The binder covered a largely helical surface of a diguanylate cyclase domain-containing protein from Clostridioides difficile. Glutamates and lysines shared this surface with tyrosines and small residues, and neighbouring loops contributed an isoleucine and an aspartate.

Target sequence: DIVIGEYIVLIEIDNLKMIKVYEGHNVVDKILCYFVSLLNKELINSTSIIRLGGDEFIVIFSSDVDKNYVYSQLEALRENFLKVFSKYKYLSFSYGVDTVKRNLKLTIVELDKKMYKNKKKFDKNDY

Starting binder, a nanobody (VHH): QVQLQESGGGLVQPGGSLRLSCAASGSISDMNYLGWYRQPPGKQREWVATILRSGKIYYADSVKGRFAISRDNAKNTVYLQMNDLKPEDTAVYYCNAFLGDIQSWGQGTQVTVSS

This is the structural model for those sequences.
Amino acid sequence: DIVIGEYIVLIEIDNLKMIKVYEGHNVVDKILCYFVSLLNKELINSTSIIRLGGDEFIVIFSSDVDKNYVYSQLEALRENFLKVFSKYKYLSFSYGVDTVKRNLKLTIVELDKKMYKNKKKFDKNDY
Amino acid sequence: QVQLQESGGGLVQPGGSLRLSCAASGSISDMNYLGWYRQPPGKQREWVATILRSGKIYYADSVKGRFAISRDNAKNTVYLQMNDLKPEDTAVYYCNAFLGDIQSWGQGTQVTVSS
């Protein structure tokens, strides 16, 4: 059950299709397996992880967590992910964070916007 | 798996200060994140502060401006400077470290803030 006011995170692994084309299916599987392992093992106090597709995930954190904790966990996850797969410079993930609202569809729309903004911010920092 | 040992806890009056140390048995320079958690009496463990490999620092709102996390990679030690301590800061404080998918916790150190 989704609880109004809990932190909800939308995550997308960037450029995974490009990796499949250039590196093959086995590399993609390795990346996905490691990412899922990180989600399950590093996110303390998460309440659920939902995979939407090959490269998209929803993570819901308990309402008793601090917003800054959520960001600290996601940034730690990104730093680890990038370090492990540093060979693939174009590989990253992007995320949006919000709280669950009464209108879940609108919540997802706002998450997608925040995820996109996060993606552009990260790309700029690469320079 | 790295071994972590906290020290520096004790009894202190409200408004006082303590500095907690967390000594690691191995290198902390490559750890994904280093952090402090606490468990107040009769309550669930709660997050306090995190310092990332990059040096980014995050604090729980309840301690921001009063607590400072730091690390000394040469000494493989993480610190938590706690200032302006309040009775609600009373808890067992735990050091936490993560390298890849391997998580380590310390045994905890008791902090008691009482008049």
């Amino acid at each position: 059950d989704i609880v109004i006011g809990e932190y909800i995170v939308l995550i997308e692994i960037d450029n995974l299709k490009m990796i499949k084309v250039y590196e093959g299916h086995n590399v993609v599987d390795k990346i996905l397996c490691y990412f899922v392992s990180l989600l399950n093992k590093e996110l303390i106090n998460s309440t659920s992880i939902i995979r939407l597709g090959g490269d998209e995930f929803i993570v819901i954190f308990s309402s008793d967590v601090d917003k800054n904790y959520v960001y600290s966990q996601l940034e730690a996850l990104r730093e680890n992910f990038l370090k492990v797969f540093s060979k693939y410079k174009y590989l990253s993930f992007s995320y949006g964070v919000d709280t669950v609202k009464r209108n879940l569809k609108l919540t997802i729309v706002e998450l997608d916007k925040k995820m996109y903004k996060n993606k552009k911010k990260f790309d700029k920092n690469d320079y | 798996q790295v071994q972590l040992q906290e020290s520096g806890g004790g009894l202190v009056q409200p408004g006082g200060s303590l500095r907690l140390s967390c000594a690691a048995s191995g290198s902390i320079s490559d750890m994904n994140y280093l952090g402090w958690y606490r468990q107040p009496p009769g309550k669930q463990r709660e997050w306090v502060a995190t310092i990332l490999r990059s040096g980014k620092i995050y604090y729980a709102d309840s301690v921001k401006g009063r607590f400072a996390i730091s690390r000394d990679n040469a000494k493989n030690t993480v610190y938590l400077q706690m200032n302006d301590l309040k009775p609600e800061d009373t808890a067992v404080y735990y050091c936490n470290a993560f390298l890849g998918d391997i998580q380590s916790w310390g045994q905890g150190t008791q902090v008691t803030v009482s008049s």

All structures and binding effects described here were computed, not measured. Residues are numbered sequentially along each chain, not by an antibody convention.

In the starting model, the binder's CDR2 lay along the target from N68 to K83, with CDR1 beside target A76 and N80. CDR3 reached target K41 and E42, and the framework covered target I44, D66, N68 and Y69. Each mutant was made from, and compared with, the best design so far, termed the incumbent.

The first mutation, Y59F, removed the hydroxyl from a CDR2 tyrosine whose backbone was hydrogen-bonded to target N68. In this mutant, predicted target binding was essentially preserved, and the starting design remained the incumbent. F59 kept the same bond. Because that contact ran through the main chain, the hydroxyl probably contributed little.

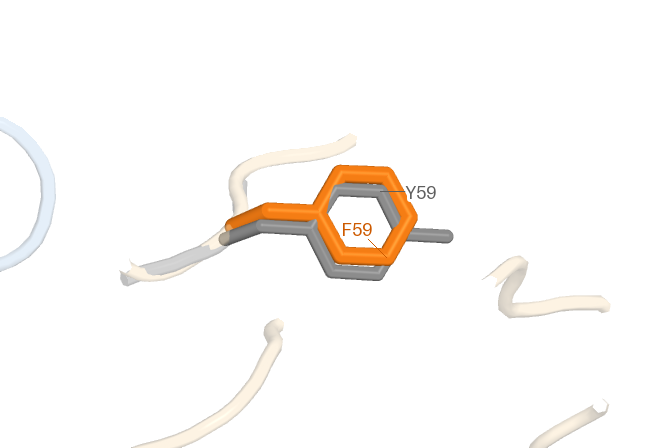
Close-up of Y59F, with the old side chain in gray and the new one in orange; target residues, blue in other close-ups, are too distant to be drawn. Only one of the repeated predictions is pictured each time, with dashes for its possible hydrogen bonds; the text counts only contacts that most of the models share.

L52F placed an aromatic ring in CDR2 where leucine had rested against target E75, A76 and E79. Next to the incumbent, the variant was predicted to bind far worse, and it was discarded. No reliable bound arrangement emerged, so new contacts could not be assigned. A helical alanine between longer residues typically leaves a shallow recess, which may have accommodated leucine but not a rigid ring.

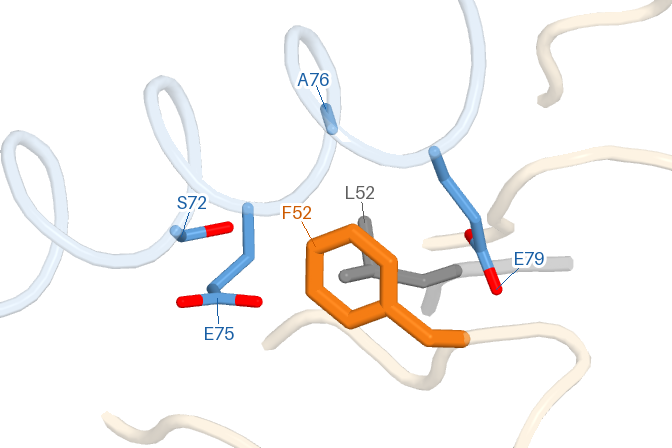
Close-up of L52F with target S72, E75, A76 and E79.

L52H exchanged the same leucine, seated over target A76, for a smaller and more polar ring. Modelled binding deteriorated sharply versus the incumbent, and leucine was retained. The mutant could not be placed on the target with confidence. Histidine probably matched neither the branched shape nor the nonpolar character of leucine.

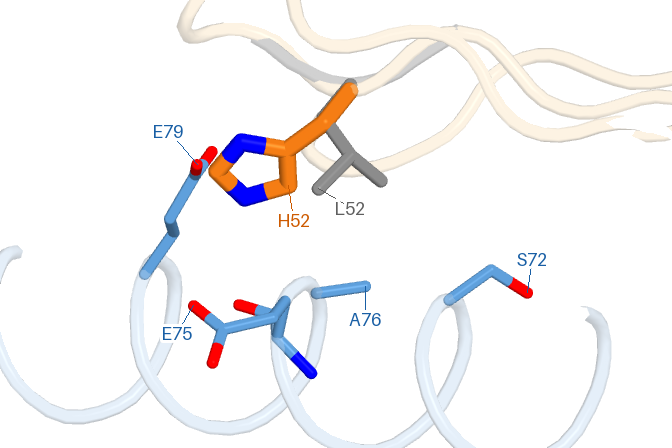
L52H overlaid on the incumbent's pose, with target S72, E75, A76 and E79.

L52K introduced a positive charge where leucine had touched target E75 and E79. The mutant showed greatly diminished binding in the prediction and was not kept. Although the flanking glutamates might seem to invite a salt bridge, no dependable complex was obtained. The position appeared to favor nonpolar contact with the alanine and the glutamates' methylene groups over charge pairing.

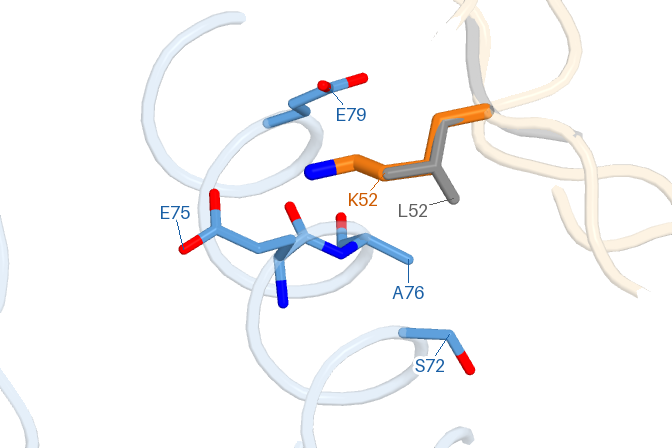
L52K overlaid on the incumbent's pose, with target S72, E75, A76 and E79.

Y58G deleted the CDR2 side chain that lay against target Y71 and S72. Compared with the incumbent, this variant was expected to bind far worse, and it was set aside. Its position on the target was unresolved. Loss of the ring's contact surface was a likely cause, possibly compounded by the backbone flexibility of glycine.

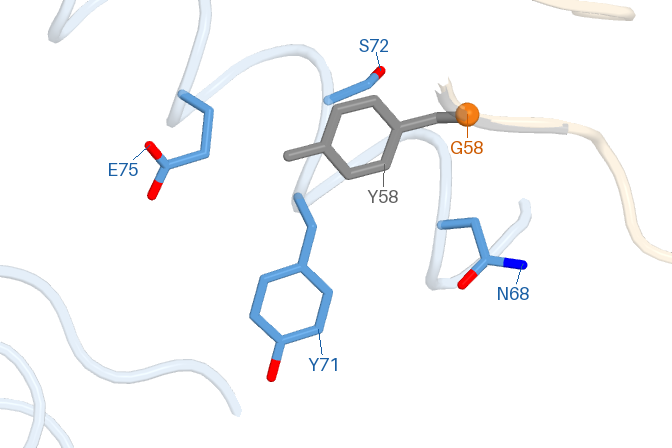
Y58G superimposed on the incumbent's pose, with target N68, Y71, S72 and E75.

Y58V replaced the same ring, adjoining target Y71 and S72, with a short, branched hydrocarbon. Predicted binding fell steeply versus the incumbent, which was unchanged. The model again offered no trustworthy placement. Together with the glycine mutant, this suggested that hydrophobicity alone was insufficient and that the site required the reach or flat face of a ring.

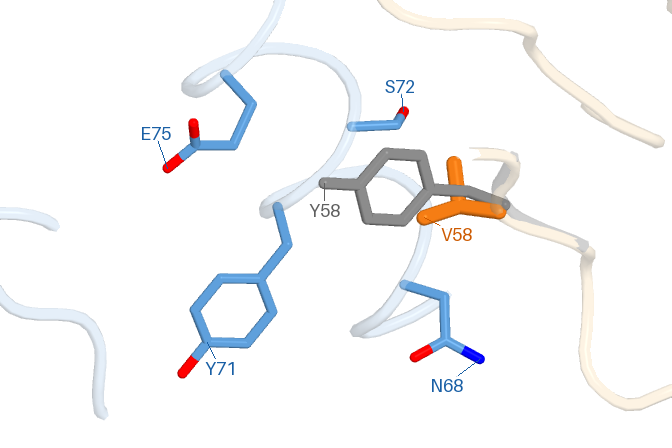
Y58V superimposed on the incumbent's pose, with target N68, Y71, S72 and E75.

S54H altered a CDR2 serine that was hydrogen-bonded to target E79 through both backbone and side chain. In this mutant, computed target binding was severely diminished, and serine stayed. No bound geometry could be established. A small hydroxyl can hold a carboxylate close to the main chain, an arrangement that the bulkier imidazole probably could not reproduce.

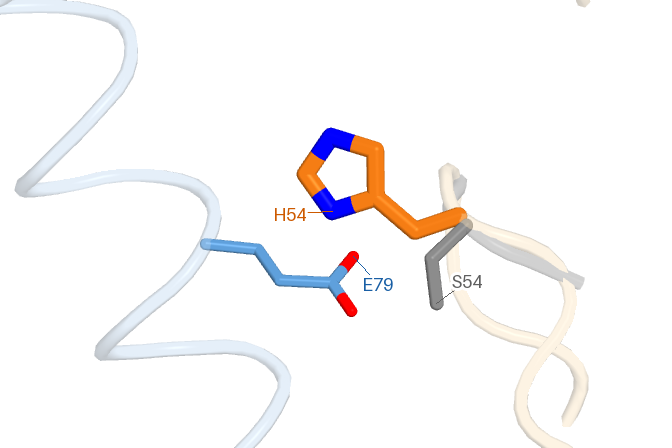
S54H overlaid on the incumbent's pose, with target E79.

N32S shortened a CDR1 asparagine that had lain against target N80 and formed a hydrogen bond with it. Next to the incumbent, the variant was predicted to bind better, and N32S was carried forward. S32 made only glancing contact with target A76 and N80. The contacts did not explain the gain, since a hydrogen bond was lost with no evident replacement.

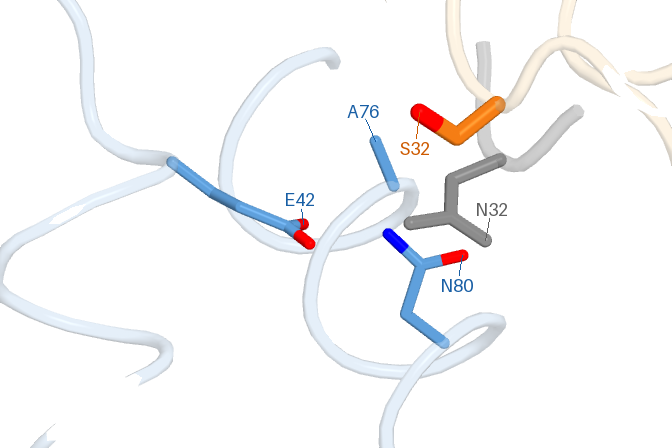
Close-up of N32S with target E42, A76 and N80.

T50Y, made in the new incumbent, enlarged a CDR2 threonine that sat against target S72. Modelled binding deteriorated greatly, and the mutation was dropped. No credible complex remained to be examined. Threonine already reached the target helix, so there was probably too little room for tyrosine.

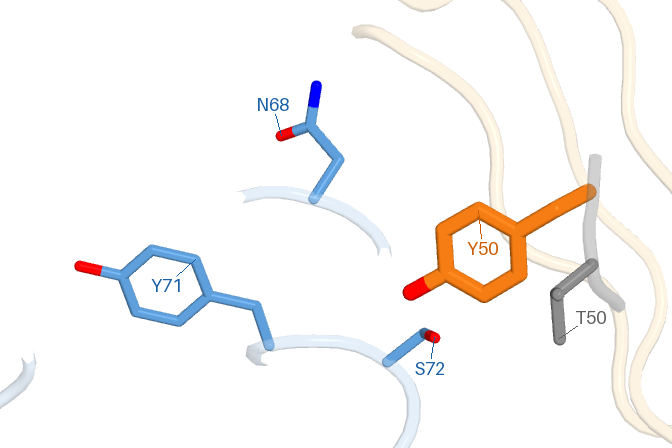
Close-up of T50Y with target N68, Y71 and S72.

S54I substituted a branched, nonpolar residue for the serine bonded to target E79. The mutant's predicted binding was diminished, and it was not adopted. I54 rested against E79 without the serine's hydrogen bonds. The backbone of binder R53 gained a bond to E79, but binder K56 lost its salt bridge with target E75. The loop appeared to have adjusted in a way that only partly compensated for the missing polar contacts.

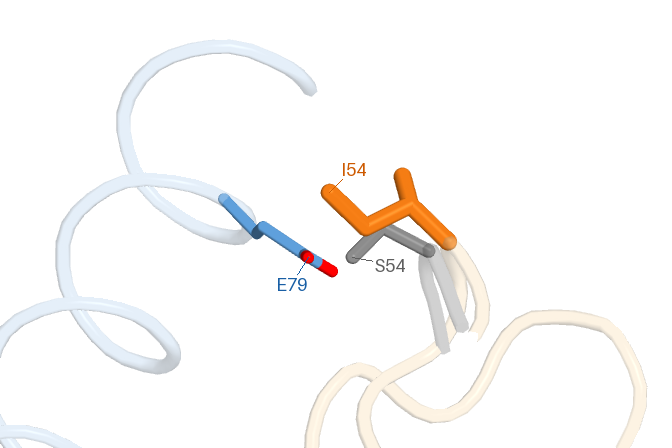
Close-up of S54I with target E79.

F98Y added a hydroxyl to a CDR3 phenylalanine that had touched target K41 and E42 in the starting model but had no consistent contact in the incumbent. The variant was predicted to bind about as well as the incumbent, which therefore stood. Y98 formed a hydrogen bond to the backbone of target E42. That bond may have done little more than repay the cost of removing water from the groups involved.

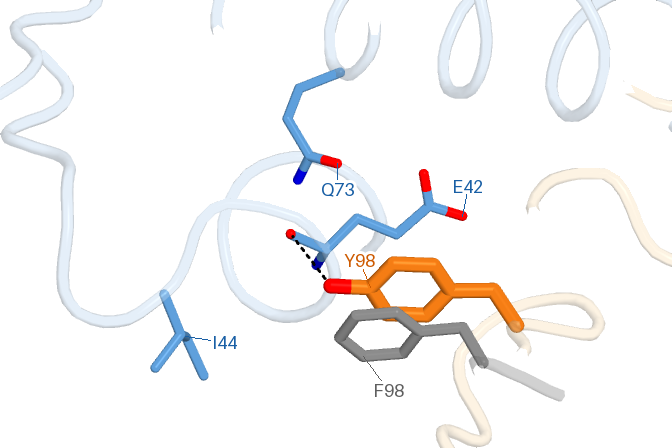
Close-up of F98Y with target E42, I44 and Q73.

S54R put a long, cationic side chain in place of the serine that held target E79. Computed binding deteriorated versus the incumbent, and serine was again retained. R54 kept the backbone bond to E79, lay against target E79 and Y127, and hydrogen-bonded to the main chain of target D126 and Y127. As with isoleucine, however, the side-chain bond to E79 and the salt bridge from binder K56 to target E75 were lost. Contacts with the target's possibly mobile C-terminus seemed a poor exchange for those on the helix.

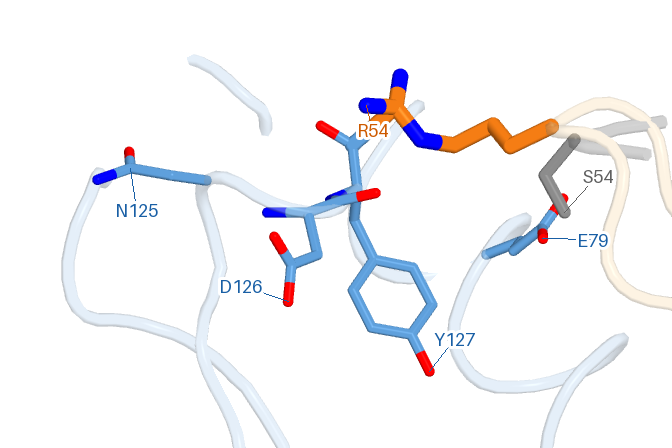
Close-up of S54R with target E79, N125, D126 and Y127.

L52N replaced the leucine contacting target E75, A76 and E79 with an amide of similar size. In this mutant, expected target binding was greatly diminished, and the incumbent was kept. The model gave no reliable orientation for the binder. Because asparagine added no bulk, the result pointed to a need for nonpolar surface as well as steric fit.

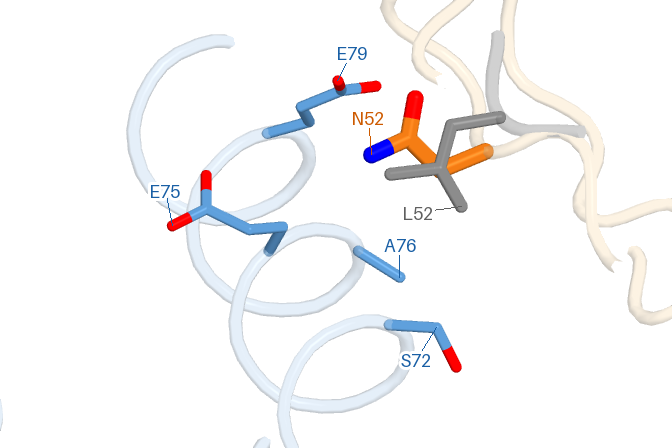
L52N superimposed on the incumbent's pose, with target S72, E75, A76 and E79.

Y59F was then made in the N32S background, where the tyrosine still bonded to target N68 through its backbone. Next to the incumbent, the variant bound about equally well in the model and was not carried forward. The backbone bond persisted with F59, again suggesting that the hydroxyl was dispensable.

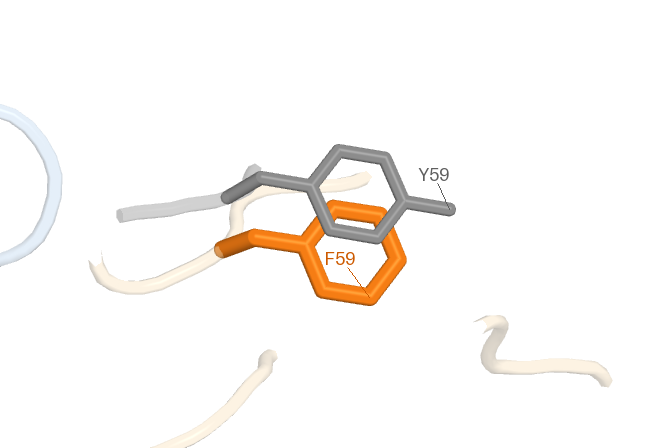
Close-up of Y59F, with no target residue near enough to be drawn.

Y58F removed the hydroxyl from the CDR2 ring that, in the incumbent, lay against target Y71, S72 and E75. Predicted binding improved, and Y58F joined N32S in the incumbent. F58 touched the same residues, so the contacts alone did not account for the difference. One plausible reading was that phenylalanine kept the ring that glycine and valine lacked, while avoiding partial burial of a hydroxyl that made no hydrogen bond to the target.

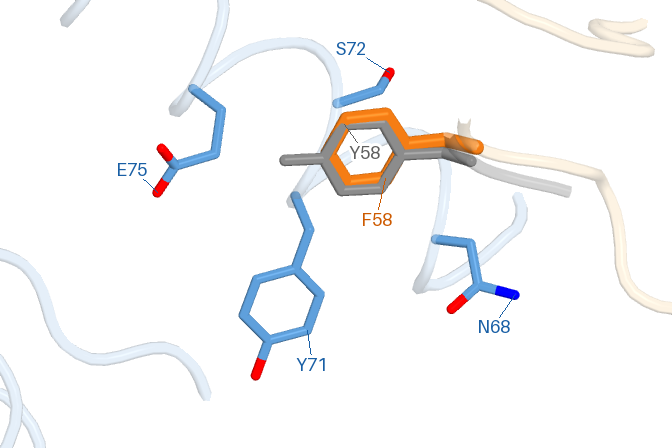
Close-up of Y58F with target N68, Y71, S72 and E75.

F98R introduced arginine at the CDR3 phenylalanine, which now rested on target E42 and I44. In this mutant, modelled target binding was enhanced, and the mutation was adopted. R98 maintained contact with I44 and formed a hydrogen bond to target Q73. Arginine probably suited the site by combining a hydrocarbon stem with a polar tip that engaged Q73, as neither aromatic residue had. No salt bridge to target E42 was seen.

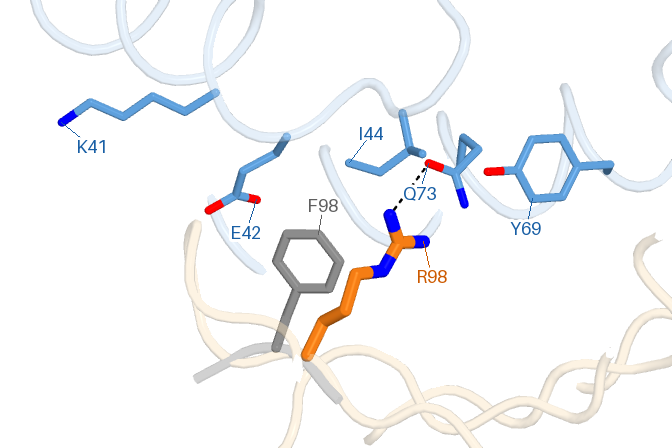
Close-up of F98R with target K41, E42, I44, Y69 and Q73.

L52K was repeated in the incumbent carrying N32S, Y58F and F98R, where leucine still covered target E75, A76 and E79. Relative to that design, the variant was predicted to bind far worse, and it was rejected. Once more, no well-defined complex resulted. The gains elsewhere apparently did not relieve the dependence on leucine.

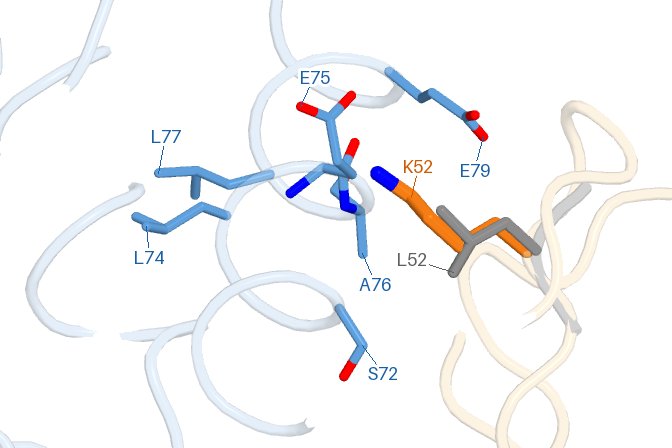
L52K overlaid on the incumbent's pose, with target S72, L74, E75, A76, L77 and E79.

The best design overall combined N32S, Y58F and F98R. It had a confidently modelled interface and was predicted to bind far better than the starting nanobody.

Final sequence: QVQLQESGGGLVQPGGSLRLSCAASGSISDMSYLGWYRQPPGKQREWVATILRSGKIFYADSVKGRFAISRDNAKNTVYLQMNDLKPEDTAVYYCNARLGDIQSWGQGTQVTVSS

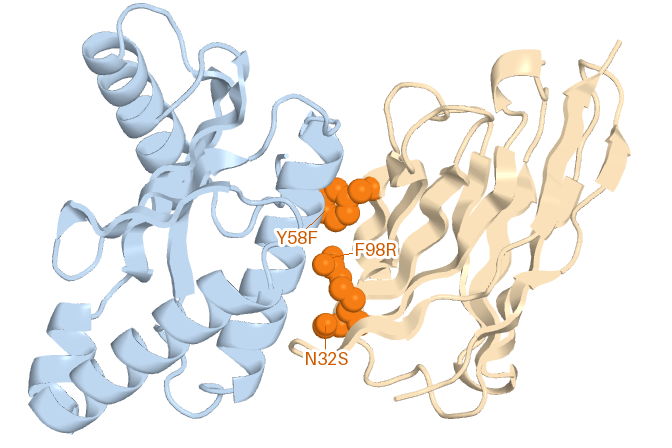
The whole final complex, with the target in pale blue, the binder in pale orange and the side chains that differ from the start as orange spheres.

Taken together, the predictions favored a binder whose CDR2 fitted closely against the target helix from Y71 to E79. They called for leucine at binder position 52 over target A76, and an aromatic ring at position 58, preferably phenylalanine, against target Y71, S72 and E75. Small hydroxyl-bearing residues were preferred alongside them: threonine at position 50 against target S72, and serine at position 54 bonded to target E79, with the salt bridge from binder K56 to target E75 intact.

Outside CDR2, the predictions favored arginine at position 98, spanning target I44 and Q73, and serine over asparagine at position 32. Position 59 in CDR2 accepted either tyrosine or phenylalanine. Binder Y33 bonded to target Q73, and framework residues Y37, W47 and D61 covered target D66, N68 and Y69, but these positions were not varied.

The changes to avoid, according to the models, were aromatic, polar or charged residues at position 52, loss of the ring at position 58, and added bulk at positions 50 and 54. Placing a positive charge beside the target's glutamates at position 52 or 54 weakened predicted binding, suggesting that this helix rewarded close fit more than simple charge complementarity.